Interviewer: What kind of surface does this minibinder cover?

Designer: A mostly helical face of a beta-lactamase from Dissulfuribacter thermophilus, rich in aromatic side chains, with polar and basic ones toward one end. Every structure and binding effect here is computed, and none is measured.

Interviewer: The target sequence is MFGLGVSQDYAKAAYWYQKAAEKEDPDAMYYLAFMYHLGHGVSQDYAKAFYWYQKAAEKGEPKAMNSLGSMYKLGHGVSQDYAKAVYWYRKAAELGDSWAMYHLGQMYENGQGVPQSYEKAVYWYRKAAELGNKTAKAKLQRDKKKY

The 71-residue starting binder is MSEEEKERALLRIITQKLELEAFMFNFVDEDDLDLDDDDDDDDDDYAEQYAEYRAKMRILEEMRRRIMRRQ

Here is the predicted structure of the unmutated complex.
């Protein structure tokens, strides 16, 4: 029923990020896109989220590339396309985004957009874990226990 | 604290809240939910991460309230 206690400050932040994004600040583009993605401070709008993620990704922001990967994987604001999801996750992973490395590992594990390969999945999970991604670390630990 | 300094401090706090939300979004991505598996470790890890997220959000909200009360 209520988004109590936070919407006014998020609305002010969305306004600020809009202004900074129009001045081509890639971090602001990313946060504005994320706010549209979740409907924080603005009404949820996947098309605007995709637009601003794309602008941020064109500026080299790896978090936006990771989010574009997820939008293609889930079909949010665009038609689902695993090959494009892999493309964007790989770009973000090559720039050191540990969540993109984790997601790329999952794409290899499940054979989504790439041929299934547990070896390549483990490779990317290890790279994410090396950068401090605790989810990837836990994934590797669970797989060892089951083996 | 000037109004400009207040505004910058509030925007930093909101940015940190958004980073926490982005972390949880990546952690519980709709296609990454293996909560239906027999792997109970996933459920425990989620609960721990969610509790930490809520504690951090509570701290950030208290910081925001203190800034808003300053004249």
């Amino acid at each position: 029923m209520f988004g109590l206690g936070v919407s006014q400050d998020y609305a002010k932040a969305a306004y600020w990020y809009q202004k900074a994004a129009e001045k081509e600040d890639p971090d602001a583009m990313y946060y504005l896109a994320f706010m549209y993605h979740l409907g924080h401070g603005v009404s949820q709008d996947y098309a605007k989220a995709f637009y601003w993620y794309q602008k941020a990704a064109e500026k080299g922001e790896p978090k936006a590339m990771n989010s574009l990967g997820s939008m293609y994987k889930l079909g949010h604001g665009v038609s689902q396309d695993y090959a494009k999801a892999v493309y964007w996750y790989r770009k973000a992973a090559e720039l050191g985004d540990s969540w993109a490395m984790y997601h790329l590992g999952q794409m290899y594990e499940n054979g989504q957009g790439v041929p299934q390969s547990y070896e390549k999945a483990v490779y990317w999970y290890r790279k994410a874990a090396e950068l401090g991604n605790k989810t990837a670390k836990a994934k590797l630990q669970r797989d060892k226990k089951k083996y | 604290m000037s109004e400009e300094e207040k505004e910058r401090a509030l925007l930093r706090i909101i940015t940190q809240k958004l980073e926490l939300e982005a972390f949880m979004f990546n952690f519980v991505d709709e296609d990454d939910l293996d909560l239906d598996d027999d792997d109970d470790d996933d459920d425990d890890d989620y609960a721990e991460q969610y509790a930490e997220y809520r504690a951090k959000m509570r701290i950030l909200e208290e910081m925001r309230r203190r800034i808003m009360r300053r004249q």

The first variant is F23E+L33A, both in the binder's first helix. What happens?

Designer: Phe23 rests against the target's Trp99, while Leu33 has no lasting contact. Predicted affinity rises, and this becomes the baseline. Glu23 stays against Trp99 and adds a hydrogen bond, while Ala33 remains free. That bond may explain the gain, but neither mutation is tested alone.

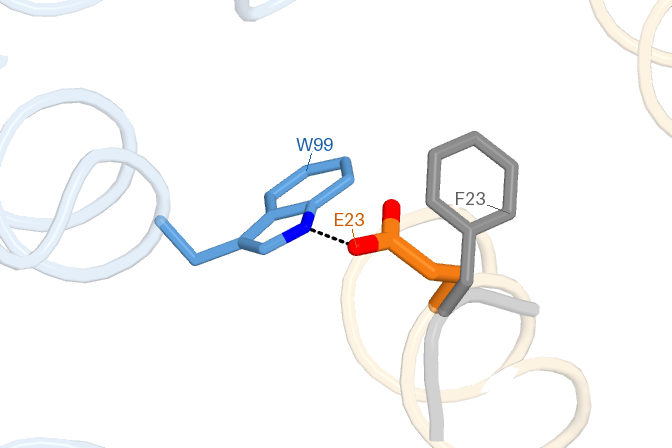
F23E beside the target's Trp99, with the old side chain gray, the new one orange and target residues blue. The close-ups each come from a single predicted structure, whose polar contacts are dashed; the text follows the consensus of the predictions, so the two can differ.

Interviewer: What about E19P+A22D+F25M, along the same helix?

Designer: Glu19 hydrogen-bonds to the target's Tyr31, Ala22 meets its Phe34, and Phe25 lies against its Phe34, His37 and Leu38. Predicted affinity falls sharply, with no reliable placement of the binder. Proline may distort the helix, and aspartate may sit poorly against an aromatic ring.

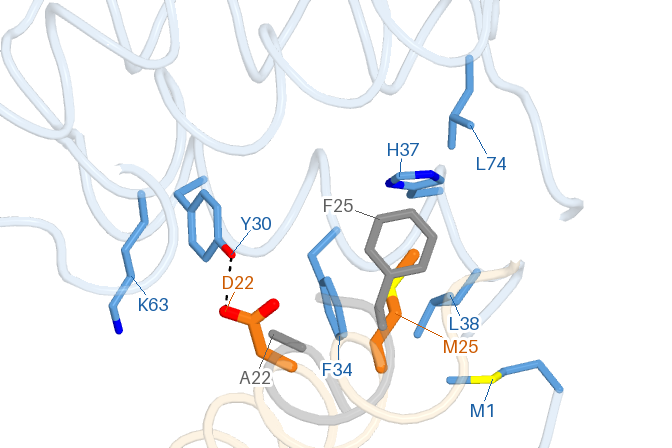
F25M and A22D, with target residues including Phe34, His37 and Leu38.

Interviewer: And L11R+K17M+N26V?

Designer: Leu11 touches the target's Ala13 and Tyr17, Lys17 grazes its Tyr10, and Asn26 hydrogen-bonds to its Asn66 and His103 beside Trp99. The fall in predicted affinity is large. Arg11 moves to the target's Trp16, Met17 stays peripheral, Val26 holds nothing steadily, and the binder's Glu23 loses its hydrogen bond. Valine cannot replace the amide's bonds, which plausibly contributes.

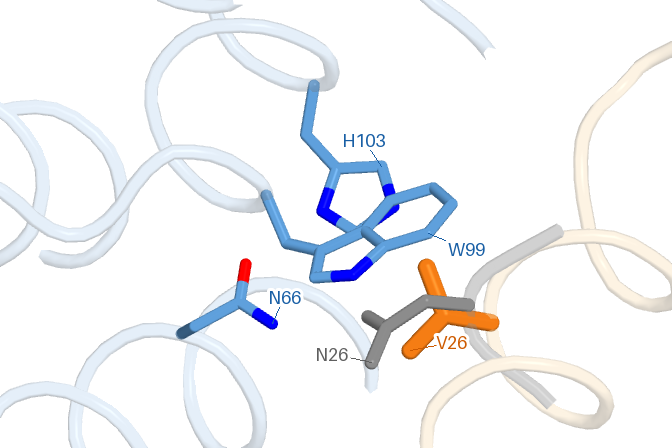
N26V with the target's Asn66, Trp99 and His103.

Interviewer: How does N26F+E30D+Y53K fare?

Designer: Besides Asn26's bonds, it alters Glu30, which pairs with the target's Lys73 and touches His103, and second-helix Tyr53, which meets the target's Phe2. Predicted affinity drops steeply, and the binder's position becomes uncertain. Phenylalanine also lacks hydrogen-bonding groups, so position 26 is again a suspect, though not isolated.

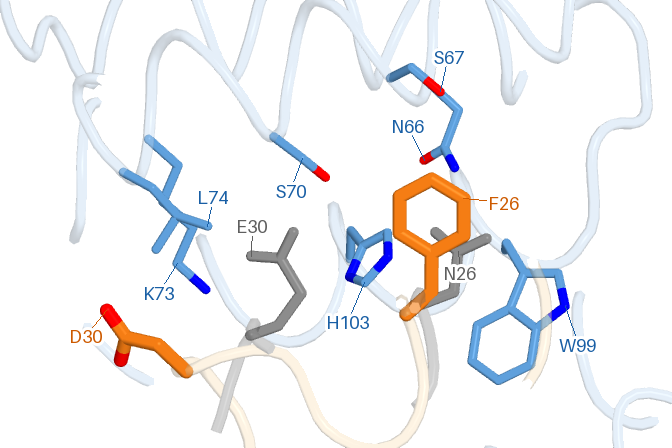
N26F and E30D, with target residues including Asn66, Lys73, Trp99 and His103.

Interviewer: What does E7R+R64Y do?

Designer: In the first helix, Glu7 touches the target's Trp16; in the second, Arg64 forms a salt bridge with its Asp9. Predicted affinity holds about level, so the baseline stays. Arg7 and Tyr64 touch the same partners, without the salt bridge, suggesting that this charge pair is dispensable.

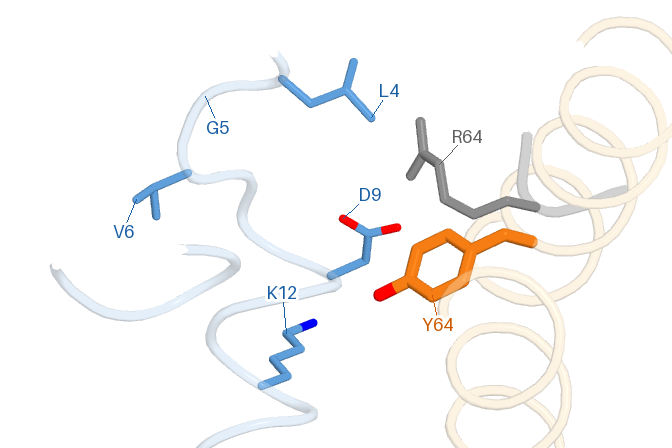
R64Y near the target's Val6, Asp9 and Lys12.

Interviewer: Then L18G+D42E?

Designer: Leu18 nestles among the target's Tyr10, Tyr17, Tyr31, Phe34 and Met35. Asp42, in the second helix, pairs with its Arg142. Predicted affinity falls a long way, and no dependable complex emerges. Glutamate keeps the charge, so glycine is the likelier cause: it would empty a hydrophobic pocket and loosen the helix.

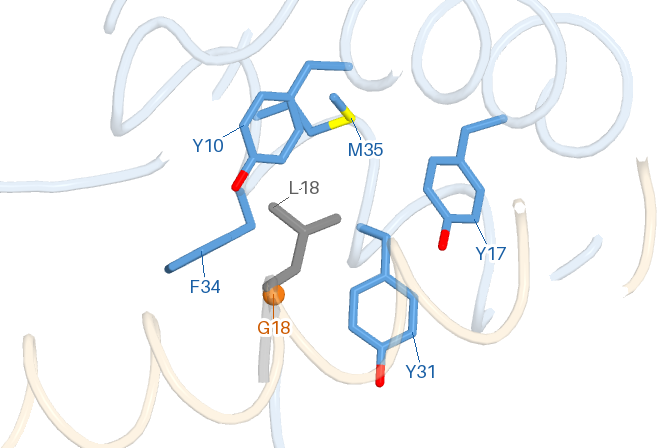
L18G amid the target's Tyr10, Tyr17, Tyr31, Phe34 and Met35.

Interviewer: What comes of A22R+E30D?

Designer: Ala22 sits against the target's Phe34, and Glu30 bridges to its Lys73. There is little change in predicted affinity, and neither mutation is kept. Arg22 retains Phe34 and reaches the target's Tyr30, Lys63 and Asp97. Asp30 exchanges the salt bridge for hydrogen bonds to the target's Tyr102 and Gln106. Gains and losses may cancel.

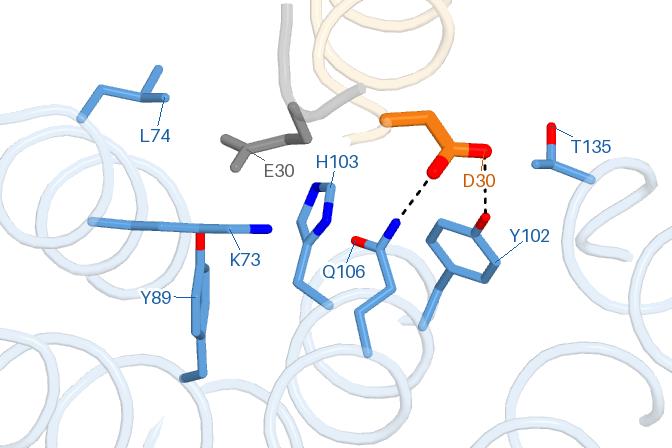
E30D with target residues including Lys73, Tyr102 and Gln106.

Interviewer: And D29E+E61P, one in each helix?

Designer: Asp29 only brushes the target's Leu74, and Glu61 its Val6. Predicted affinity falls, so both are discarded. Yet Glu29 gains hydrogen bonds to the target's Ser70, Tyr89 and His103, while Pro61 has no steady partner. Those contacts don't explain the decline; proline disrupting the second helix might.

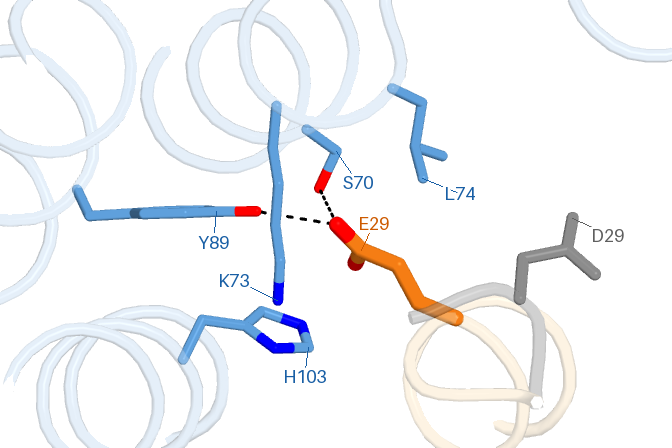
D29E near the target's Ser70, Leu74, Tyr89 and His103.

Interviewer: How about E19D+E30A+D37R?

Designer: Glu19 bonds to the target's Tyr31, Glu30 pairs with its Lys73, and Asp37, in the binder's loop, has no regular partner. Predicted affinity rises, and all three join the baseline. Asp19 keeps its bond and Arg37 stays free. Ala30 rests on the target's Tyr102, with its backbone bonded to Gln106. The binder's Asp29 now pairs with Lys73, its Ala33 backbone bonds to the target's Asn110, and its Asp34 pairs with the target's Arg142. Thinning out crowded acids may let this stretch settle, though no single mutation can take the credit.

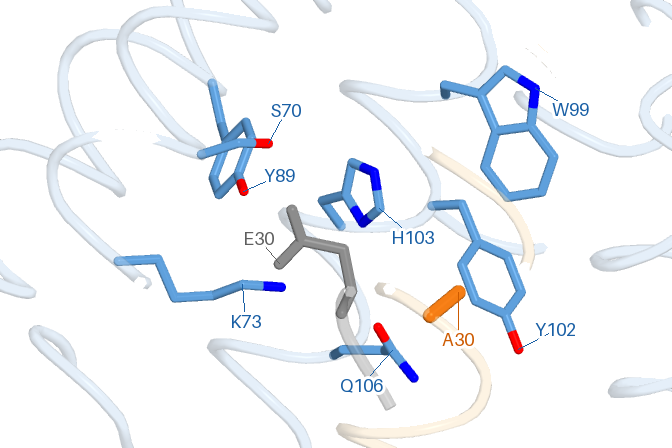
E30A with target residues including Lys73, Tyr102 and Gln106.

Interviewer: On that baseline, what does K17R+L35T+D39K do?

Designer: Lys17 skims the target's Tyr10. In the loop, Leu35 touches the target's Asn110 and Asp39 has no lasting contact. Predicted affinity is essentially unchanged, so the baseline stands. Arg17 bonds to Tyr10 and meets the target's Val6, Thr35 mostly slips off Asn110, and Lys39 stays free. These seem to be tolerant edge positions.

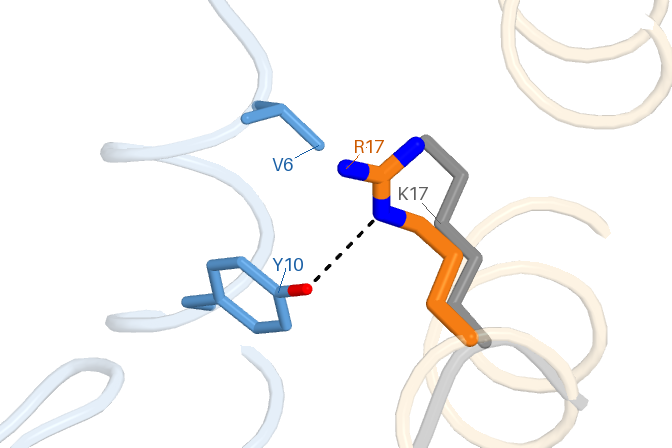
K17R beside the target's Val6 and Tyr10.

Interviewer: And E21M+F25L, in the first helix?

Designer: Glu21 hydrogen-bonds to the target's Tyr10 and His40 beside Phe34, and Phe25 covers its His37 and Leu38. Predicted affinity falls heavily. Met21 keeps those neighbors without the bonds, and Leu25 scarcely reaches the surface. The binder shifts, losing its Asp29 salt bridge and Ala33 backbone bond. Glutamate's polar tip and phenylalanine's broad ring may together hold the helix in register.

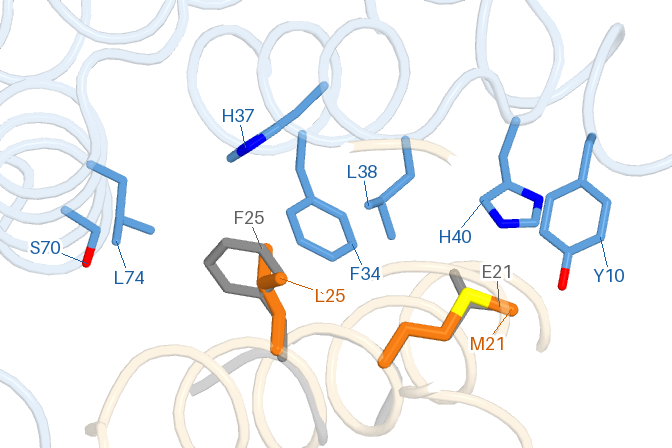
E21M and F25L, with target residues including Tyr10, Phe34, His37, Leu38 and His40.

Interviewer: What about L35T+D36S, in the loop?

Designer: Leu35 lies against the target's Asn110, and Asp36 grazes its Lys146. Predicted affinity hardly moves, and the pair is not adopted. Thr35 bonds to Asn110, while Ser36 bonds to the target's Lys139 and, through its backbone, Lys146. Such loop bonds may gain little over bonds to water.

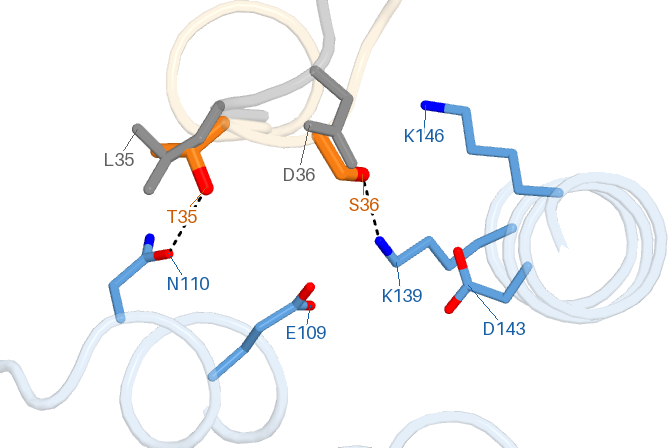
D36S and L35T near the target's Asn110, Lys139 and Lys146.

Interviewer: How does L11F+F27I compare?

Designer: In the first helix, Leu11 meets the target's Ala13 and Tyr17, and Phe27 its Trp99 and Thr135. Predicted affinity is much the same, leaving the baseline in place. Phe11 keeps both partners and Ile27 keeps only Trp99. The binder's Asp36 gains a salt bridge to the target's Lys139 but nears its like-charged Asp143. Both mutated sites apparently accept another hydrophobic shape.

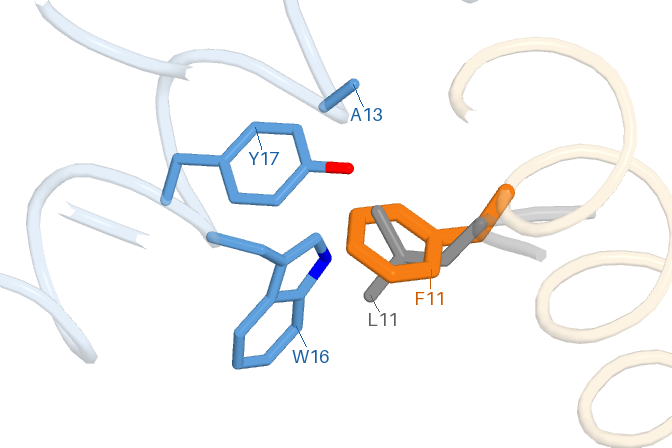
L11F with the target's Ala13, Trp16 and Tyr17.

Interviewer: And I14P+L18G+R64V?

Designer: Ile14 lies against the target's Asp9, Tyr10 and Ala13, Leu18 fills the aromatic pocket, and Arg64 pairs with Asp9. A steep fall in predicted affinity follows, without a trustworthy binding arrangement. Since an earlier variant tolerates losing Arg64, proline and glycine are the likelier causes, stripping hydrophobic contact and destabilizing the first helix.

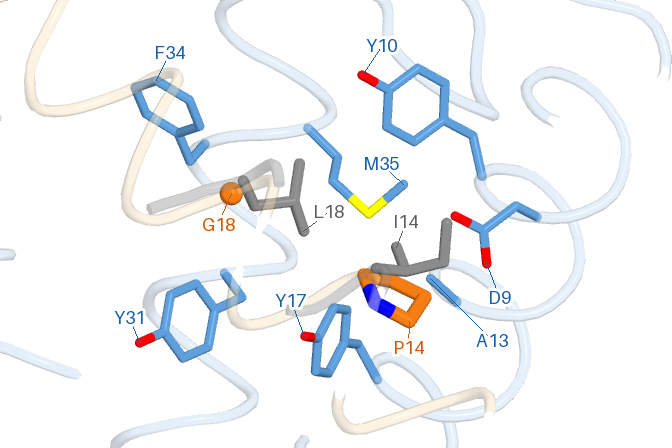
I14P and L18G, with target residues including Tyr10, Ala13, Tyr17 and Phe34.

Interviewer: What happens with L11F+D36S?

Designer: Leu11 contacts the target's Ala13 and Tyr17, and Asp36 sits at the fringe by its Lys146. Predicted affinity stays about even, so nothing carries forward. Phe11 also reaches the target's Trp16, and Ser36 bonds to its Lys139. The extra contacts bring no evident benefit.

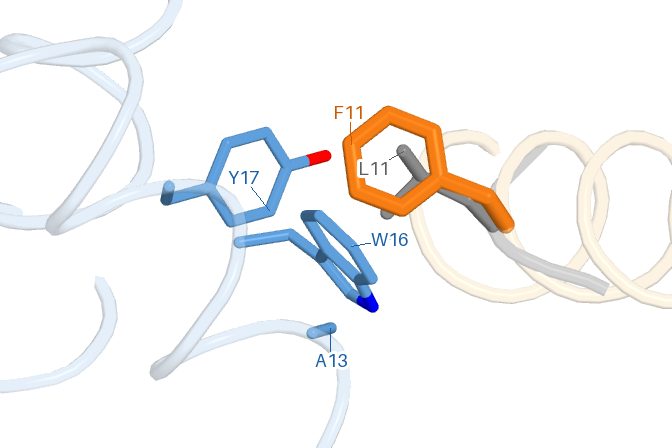
L11F against the target's Ala13, Trp16 and Tyr17.

Interviewer: And L11F+D29I?

Designer: Leu11 has those same partners, while Asp29 pairs with the target's Lys73 and touches His103. Again predicted affinity is about level, and the baseline remains. Phe11 adds Trp16, and Ile29 lies against the target's Leu74 and His103. Hydrophobic contact may compensate for the lost salt bridge.

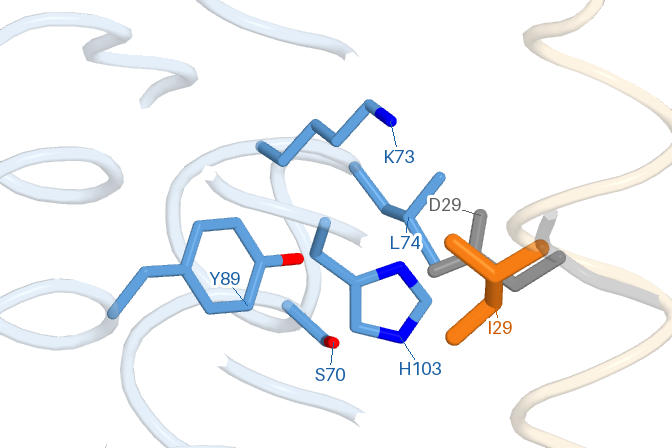
D29I near the target's Lys73, Leu74 and His103.

Interviewer: Which design comes out best overall?

Designer: The one carrying E19D+F23E+E30A+L33A+D37R. Its predicted affinity is far above the starting binder's, and its interface is modelled with confidence.

Its sequence is MSEEEKERALLRIITQKLDLEAEMFNFVDADDADLDRDDDDDDDDYAEQYAEYRAKMRILEEMRRRIMRRQ

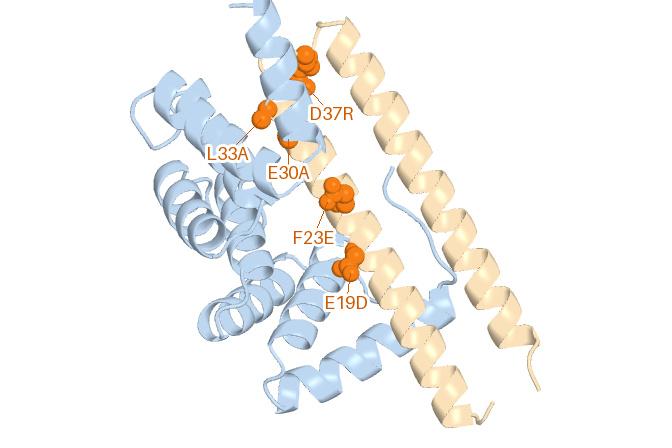
The final complex, with the target pale blue, the binder pale orange and side chains that differ from the start as orange spheres.

Interviewer: So what does this target want from a binder?

Designer: The predictions favor an unbroken first helix, with hydrophobic Ile14 and Leu18 against the target's tyrosine-rich patch and aromatic Phe25 over its His37 and Leu38. They favor polar partners alongside: Glu21 for the target's Tyr10 and His40, Glu23 for its Trp99, and Asn26 for its Asn66 and His103. A small residue at binder position 30 suits the target's Tyr102, with nearby acids facing its Lys73 and Arg142. Binder positions 11 and 27 accept other hydrophobic side chains, and the loop is fairly forgiving.

The predictions disfavor helical prolines, glycine at binder position 18, and nonpolar replacements at 21 or 26. These lessons all rest on combined mutations, so each position's share remains an inference.